A lone arginine stood out at this binding site, the only positive side chain on a helix-and-strand surface otherwise made of acidic, amide and hydrophobic residues. The target was a heavy-metal-associated domain-containing protein from Cytobacillus, possibly a single domain of it, and the binder was a helical minibinder of 93 residues. Every structure and every change in binding described here was computed, and none was measured.

Target sequence: MSETTLHIKGMTCEKCVEAIENSLLAINGVERALVDLNEETAVVQYDQNQVKEQQLKDAVQNTGYQLGQ

Starting binder: HNLHRPITEAAAKEMIGVLKEFFKKVEKYADDPKARETLALMEDFMDRLENEALPLIEVMSMYNKIDRKLFKVNPEISKEFAKEMVRLIKAEM

Modelled complex:
């Protein structure tokens, strides 16, 4: 079980948070996705044997948000 | 998966059981406003699970909203809650 923190630019609303969390949680191998609007982060817990970090990044970008540093 | 399909009645009953269990744990923190918010969300979720055929995507949204607040109250309880609820959510996918 691995954990990564994704930095997400431009999160301004609760609906944005819900979209990102739902998109991440729907991925096979993702166990938990916690988005913090104020910190502009998503902490993702996942099984590295089922999913790679790039798939998590792609999922966030597909919701329409950019990743930061 | 079709996230708009309602969860099964069996899953709803199991989720209500998990929510009742964790409601009792969170009640111990009721002096904390975030815990009171969490308890209110849990009650609403249980009521909707009992009275509606909720789409899976709505269940996921309600679960995530509770977990975000619960993490701020007690991260260890949040982790245990997530383990039980995510298992049930994934089983419905």
């Amino acid at each position: 079980m691995s954990e990564t923190t994704l930095h997400i630019k431009g999160m301004t609303c609760e609906k944005c948070v819900e979209a990102i969390e739902n998109s991440l949680l729907a991925i096979n191998g993702v166990e938990r996705a916690l988005v913090d609007l104020n910190e502009e982060t998503a902490v993702v817990q996942y099984d590295q044997n089922q999913v790679k970090e790039q798939q998590l990044k792609d999922a966030v970008q597909n919701t329409g948000y950019q990743l930061g540093q | 998966h079709n996230l708009h399909r309602p969860i099964t009645e069996a899953a709803a009953k199991e989720m209500i059981g998990v929510l009742k269990e964790f409601f009792k744990k969170v009640e111990k923190y009721a002096d904390d406003p975030k815990a009171r918010e969490t308890l209110a969300l849990m009650e609403d979720f249980m009521d909707r699970l009992e009275n509606e055929a909720l789409p899976l995507i709505e269940v996921m949204s309600m679960y995530n909203k509770i977990d975000r607040k619960l993490f701020k109250v007690n991260p260890e309880i949040s982790k245990e809650f997530a383990k039980e609820m995510v298992r049930l959510i994934k089983a419905e996918m």

That arginine, the target's Arg32, lay on a strand near Leu34 and Asp36, while a target helix presented Glu14, Val17, Glu18, Glu21, Asn22 and Leu25. The binder faced them with its helices 3 and 4. All mutations were made in the binder, and each mutant was compared with the template, the best design up to that point.

## Mutant 1: M60Y

With M60Y, predicted affinity fell. Met60, on helix 3, had rested against the target's Asn22 and Leu25, and the tyrosine mutant could not be placed reliably on the target. Methionine can bend to fit a surface, so a rigid ring with a polar tip may have been too awkward a replacement.

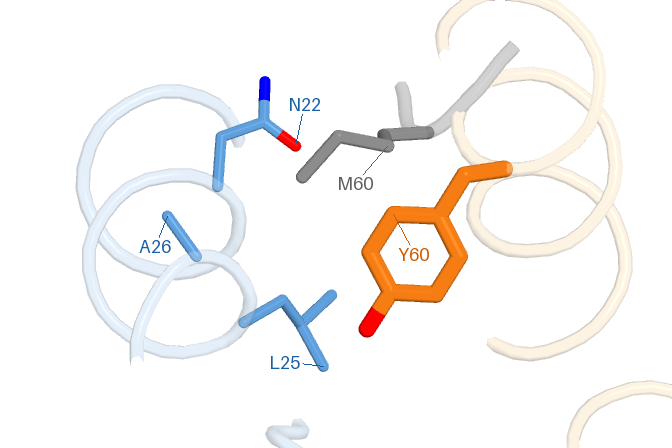
M60Y beside the target's Asn22, Leu25 and Ala26, with the old side chain in gray, the new one in orange and target residues in blue. These views use one predicted model apiece and draw its polar contacts as dashes; only those that persist from model to model count as bonds in the text.

## Mutant 2: S78A

The S78A mutant was inferior by the computed score. Ser78, on helix 4, had formed a hydrogen bond to the target's Arg32, which an alanine side chain cannot do. No dependable complex emerged, so it was uncertain whether losing that bond was the cause.

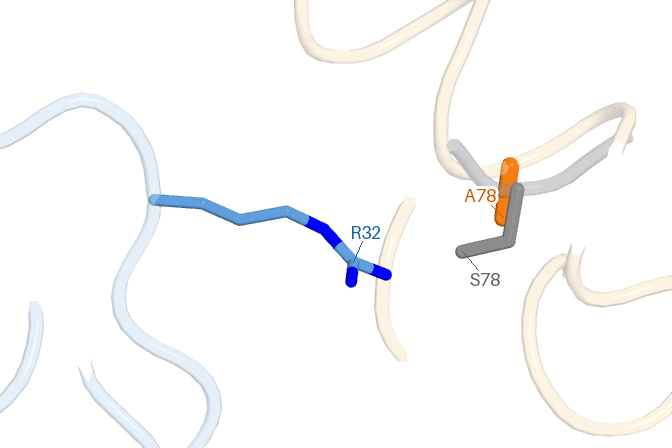
S78A and the target's Arg32.

## Mutant 3: F71N

Predicted affinity rose sharply with F71N. Phe71, on helix 3, had leaned on the target's Leu34, and asparagine kept that contact, so the contacts alone did not explain the gain. A small amide plausibly suited the neighborhood of the target's charged Arg32 better than a bulky ring. This mutant became the template.

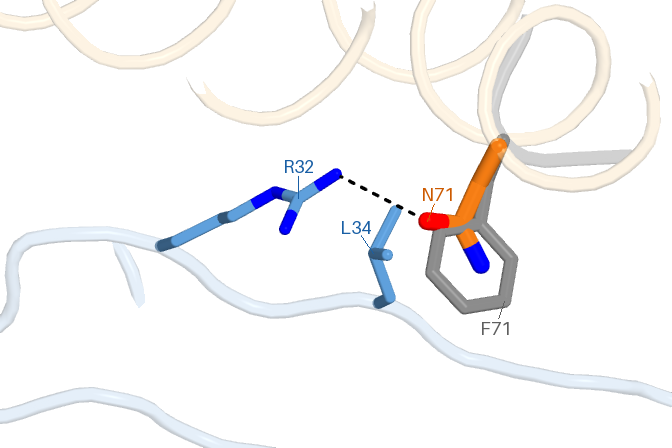
F71N with the target's Arg32 and Leu34.

## Mutant 4: N64L, R68V, N71H

Together, N64L, R68V and N71H were expected to reduce affinity greatly. On helix 3, Asn64 had touched the target's Glu21 and Asn71 its Leu34, while Arg68 had made salt bridges to Glu14 and Glu21 and lain against Val17. The mutant had no trustworthy pose. Removing a positive charge from an acidic patch was a likely cost, but the three mutations could not be separated.

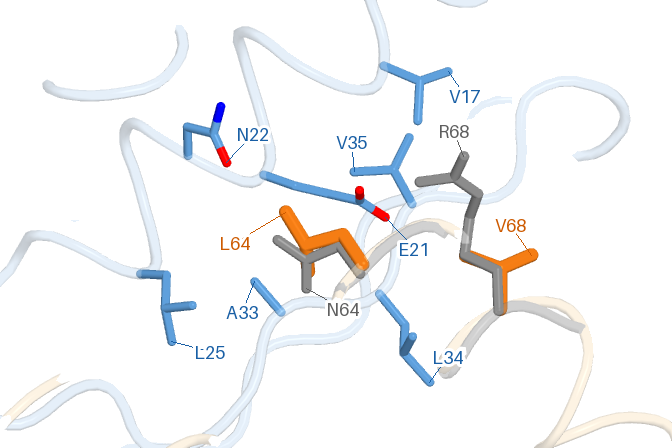
R68V and N64L, laid onto the template's pose, near the target's Val17, Glu21, Asn22 and Leu34.

## Mutant 5: N71Y, S78A, K83R

The combination of N71Y, S78A and K83R was far inferior by the computed score. It put a ring back where Asn71 had met the target's Leu34 and removed the hydroxyl that bonded to its Arg32; Lys83, on helix 4, had no lasting target contact. The binding position became uncertain. The ring was a reasonable suspect, although this mutant alone could not establish that.

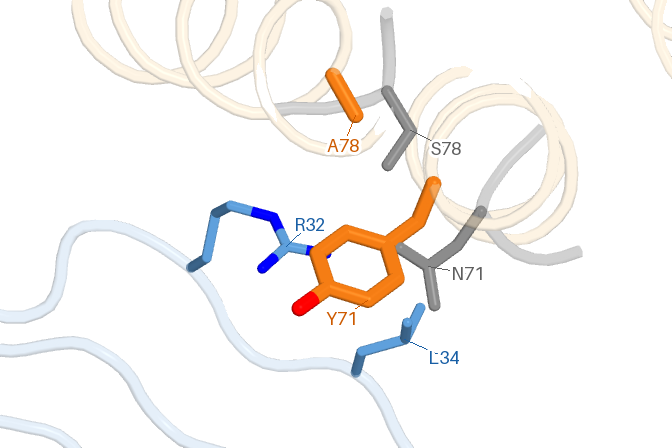
N71Y and S78A beside the target's Arg32 and Leu34.

## Mutant 6: L3I, R68N, N71Q

Predicted affinity fell steeply when L3I, R68N and N71Q were combined. Leu3, in the N-terminal loop, had only grazed the target's Ala26. Asparagine at 68 could not reproduce the salt bridges to the target's Glu14 and Glu21, and glutamine lengthened the amide that had met its Leu34. No reliable pose was found, and the blame could not be assigned to one mutation.

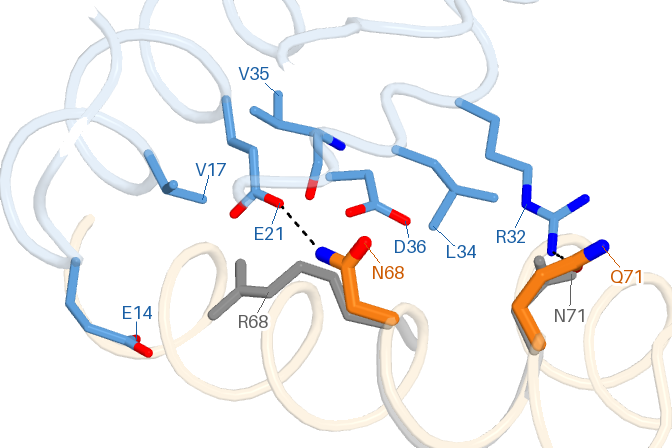
R68N and N71Q with the target's Glu14, Glu21, Arg32 and Leu34.

## Mutant 7: K79S

K79S left predicted affinity essentially unchanged. Lys79, on helix 4, had just brushed the target's Arg32, and serine did the same. Neither length nor charge seemed to matter much at this edge of the interface, and the template kept its lysine.

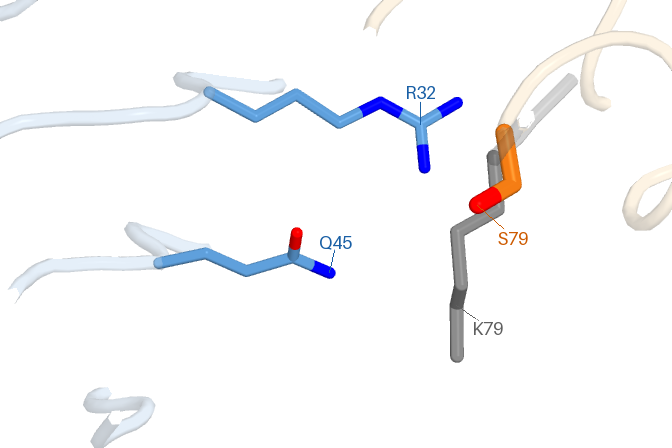
K79S near the target's Arg32 and Gln45.

## Mutant 8: R68F

On its own, R68F was expected to reduce affinity severely. Arginine had paired its charged tip with the target's Glu14 and Glu21 while its side chain also lay against Val17. Phenylalanine could offer a hydrophobic surface but nothing for the carboxylates, and the complex was no longer modelled convincingly. This suggested that the patch needed the positive charge, in keeping with the earlier mutants carrying valine or asparagine here.

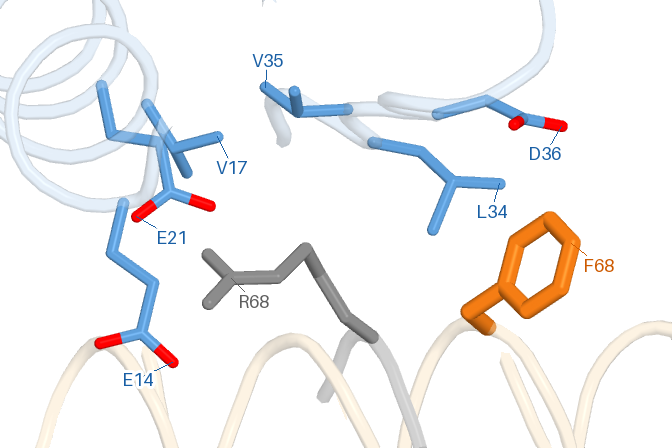
R68F among the target's Glu14, Val17, Glu21 and Leu34.

## Mutant 9: K20D

The K20D mutant was about level with the template by the computed score. Position 20, on helix 1, made no persistent target contact as either lysine or aspartate. Even a charge reversal apparently mattered little away from the interface, and it was not retained.

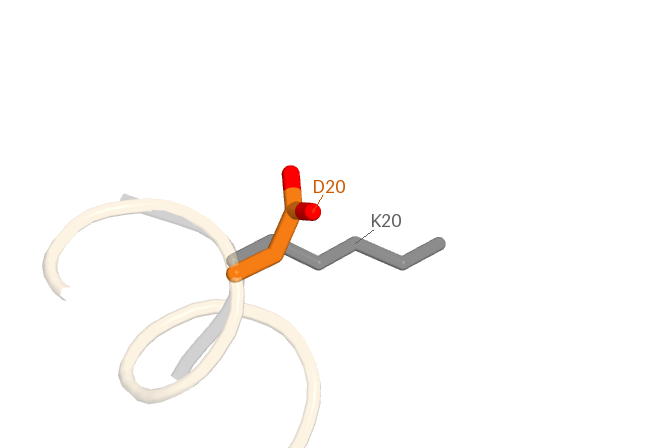
K20D, with no target residue close enough to be drawn.

## Mutant 10: S61G

S61G brought a fall in predicted affinity. Ser61, on helix 3, had been hydrogen-bonded to the target's Asn22, which glycine only skimmed. The missing hydroxyl was the simplest explanation, though glycine can also loosen a helix.

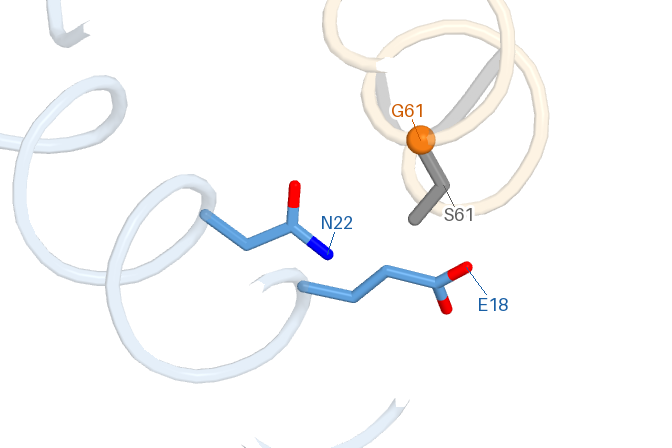
S61G beside the target's Glu18 and Asn22.

## Mutant 11: S78A

Made on the template carrying Asn71, S78A was expected to enhance affinity. The hydrogen bond to the target's Arg32 gave way to a faint contact, and elsewhere the binder's Lys65 gained a salt bridge to the target's Glu14. The same mutation had been unfavorable alongside Phe71, so its effect depended on its surroundings. Perhaps Asn71 had made the hydroxyl dispensable near Arg32, letting alanine's preference for helices count. This mutant became the template.

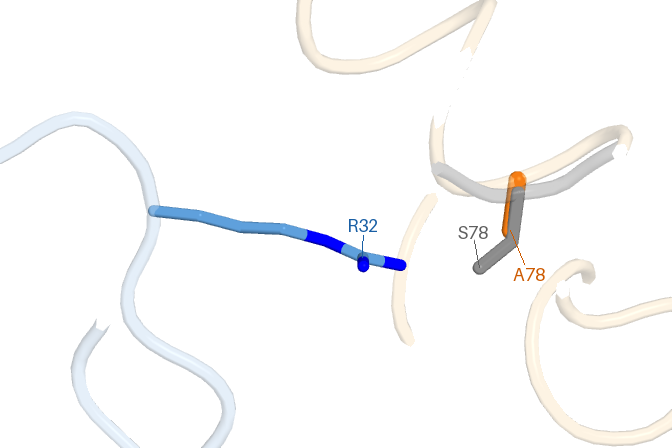
S78A next to the target's Arg32.

## Mutant 12: T38V

Predicted affinity held roughly steady with T38V. Neither side chain at this helix 2 position kept in contact with the target. The binder's Met60 gained a contact with the target's Ala26, and its Lys90 lost one with Leu25, shifts that seemed to have little net effect. The template stayed as it was.

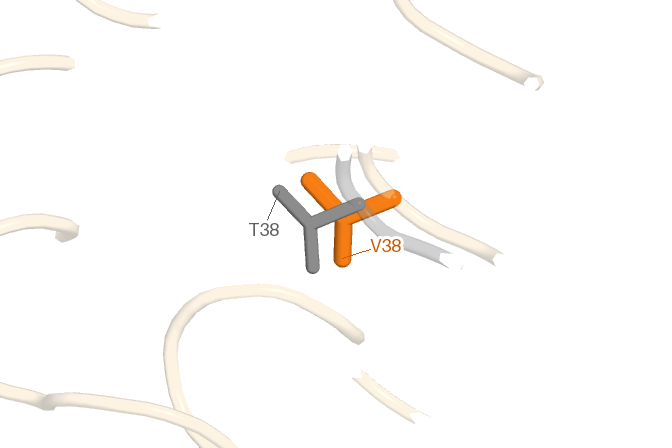
T38V, with no target residue near enough to be shown.

## Mutant 13: D44E, V86G, M93Q

A mutant carrying D44E, V86G and M93Q was far inferior by the computed score. Asp44, on helix 2, had no regular target contact, but Val86, on helix 4, had sat against the target's Leu25 and Glu31, and the terminal Met93 against its Ala26. No credible pose remained. Stripping hydrophobic cover from this end of the site probably hurt, although the share of each mutation was unknown.

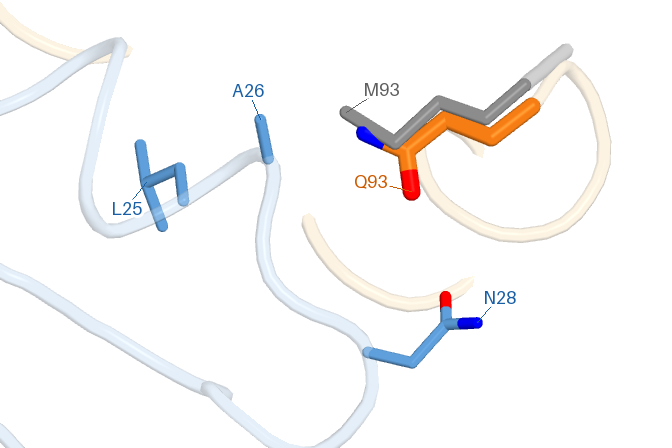
M93Q near the target's Leu25, Ala26 and Asn28.

## Mutant 14: K83R

K83R was expected to make little difference to affinity, and it was not kept. Neither lysine nor arginine at 83 engaged the target consistently. The salt bridge from the binder's Lys65 to the target's Glu14 disappeared without evident cost, so it was probably not what had favored Ala78. This mutant also differed from mutant 5 only in having asparagine rather than tyrosine at 71, which singled out the tyrosine as the cause of that earlier drop.

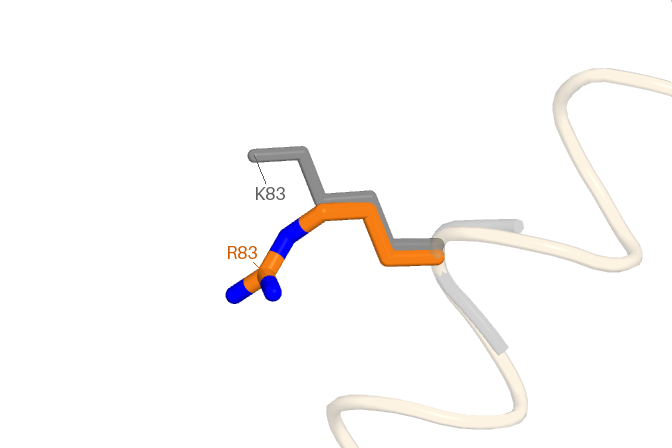
K83R, with no target residue within drawing distance.

## Mutant 15: E37F, N64G, K79S

With E37F, N64G and K79S together, predicted affinity rose. Position 37, on helix 2, had no stable target contact before or after, and position 79 still only brushed the target's Arg32. Asn64 had lain against the target's Glu21 and hydrogen-bonded to its Asn22, whereas glycine scarcely reached Glu21. Elsewhere, the binder's Ile57 came to rest on Asn22, and the Lys65 salt bridge to Glu14 was lost.

Glycine may have let helix 3 settle differently against the target helix. However, only K79S had been tested alone, to little effect, so neither E37F nor N64G could claim the gain. All three were carried into the new template.

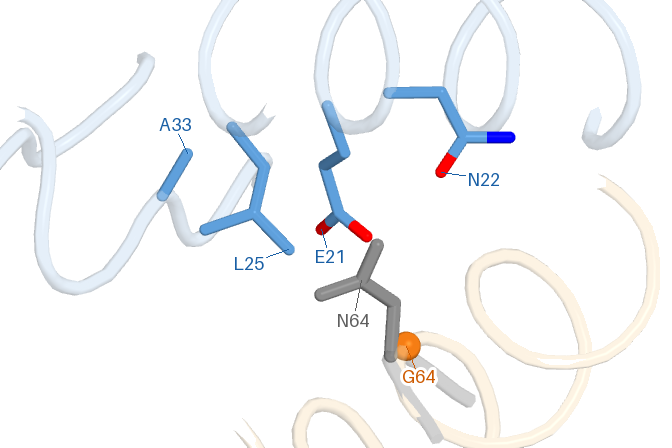
N64G with the target's Glu21, Asn22, Leu25 and Ala33.

## Mutant 16: I57T

I57T produced a large fall in predicted affinity. The smaller, more polar threonine did not maintain the contact that Ile57, on helix 3, had made with the target's Asn22. The binder's Ser61 also switched its hydrogen bond from Asn22 to the target's Glu18, and its Tyr63 left Leu25. Isoleucine's bulk seemed to help hold this stretch of helix in place.

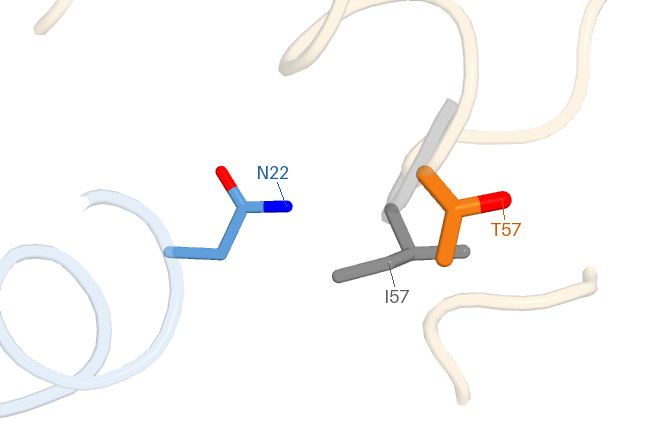
I57T and the target's Asn22.

## Mutant 17: L3P

By the computed score, L3P was inferior to the template. The light touch of Leu3 on the target's Ala26 vanished with proline. The binder's Ser61 again moved from the target's Asn22 to Glu18, while its Ile57 and Tyr63 lost their contacts with Asn22 and Leu25, respectively. Proline restricts the backbone, so a change in the loop may have disturbed the seating of helix 3.

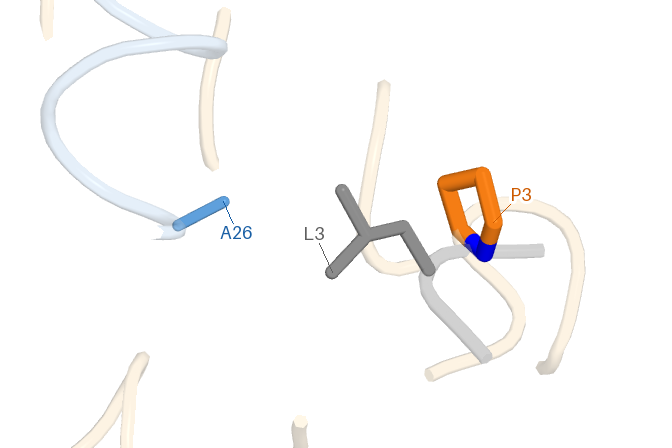
L3P near the target's Ala26.

## Mutant 18: H1G, D67L, K72Q

H1G, D67L and K72Q were jointly expected to reduce affinity by a wide margin. His1 had made only glancing contact with the target's Ala26 and Asn28. On helix 3, Asp67 had formed a salt bridge to the target's Arg32 and touched Leu34, and Lys72 had paired with its Asp36. The mutant could not be positioned with confidence. Neutralizing these charges opposite the strand was the likely cause, though no mutation was isolated.

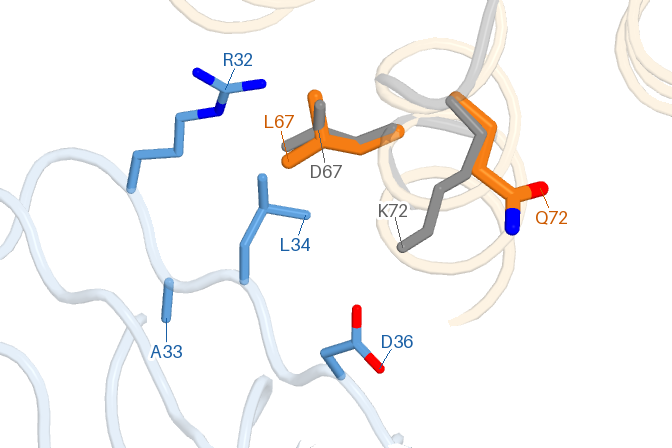
D67L and K72Q, laid onto the template's pose, facing the target's Arg32, Leu34 and Asp36.

## What the target wanted

The best design was mutant 15, carrying E37F, N64G, F71N, S78A and K79S. Its predicted affinity was far above that of the starting binder, and its interface was modelled with confidence.

Final binder: HNLHRPITEAAAKEMIGVLKEFFKKVEKYADDPKARFTLALMEDFMDRLENEALPLIEVMSMYGKIDRKLNKVNPEIASEFAKEMVRLIKAEM

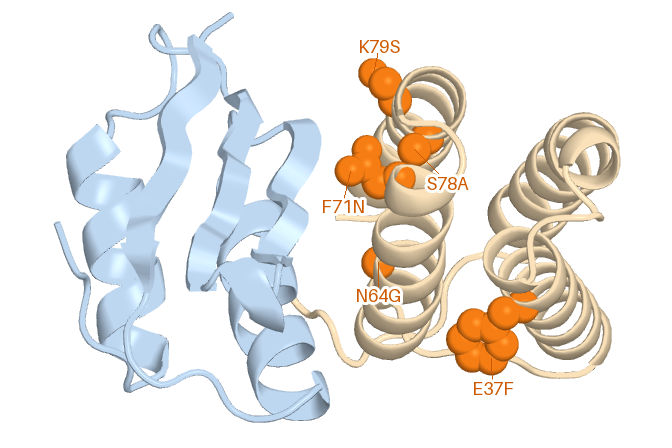
The whole final complex, with the target in pale blue, the binder in pale orange and side chains that differ from the start as orange spheres.

The predictions favored matched charges along binder helix 3. Arg68, facing the target's Glu14 and Glu21, had the most direct support. Asp67 opposite the target's Arg32 and Lys72 opposite its Asp36 also appeared useful, though they were only changed together. At 71, a small amide was preferred: in the final model, Asn71 touched the target's Leu34 and hydrogen-bonded to its Arg32. Alanine at 78 was favored only with that asparagine present.

Around the target's Asn22, Leu25 and Ala26, the predictions favored hydrophobic Ile57 and flexible Met60, with the hydroxyl of Ser61 bonding to Asn22. The binder's Tyr63, Val86 and Met93 extended this cover, and its Lys90 bonded to the target backbone at Leu25, Ile27 and Val30, but none of these four was tested alone. Glycine at 64 was accepted as part of a combination, while the substitutions tried singly at 20, 38, 79 and 83 mattered little.

The changes to avoid, according to the predictions, were an uncharged residue at 68, phenylalanine or tyrosine at 71, tyrosine at 60, threonine at 57, glycine at 61 and proline at 3.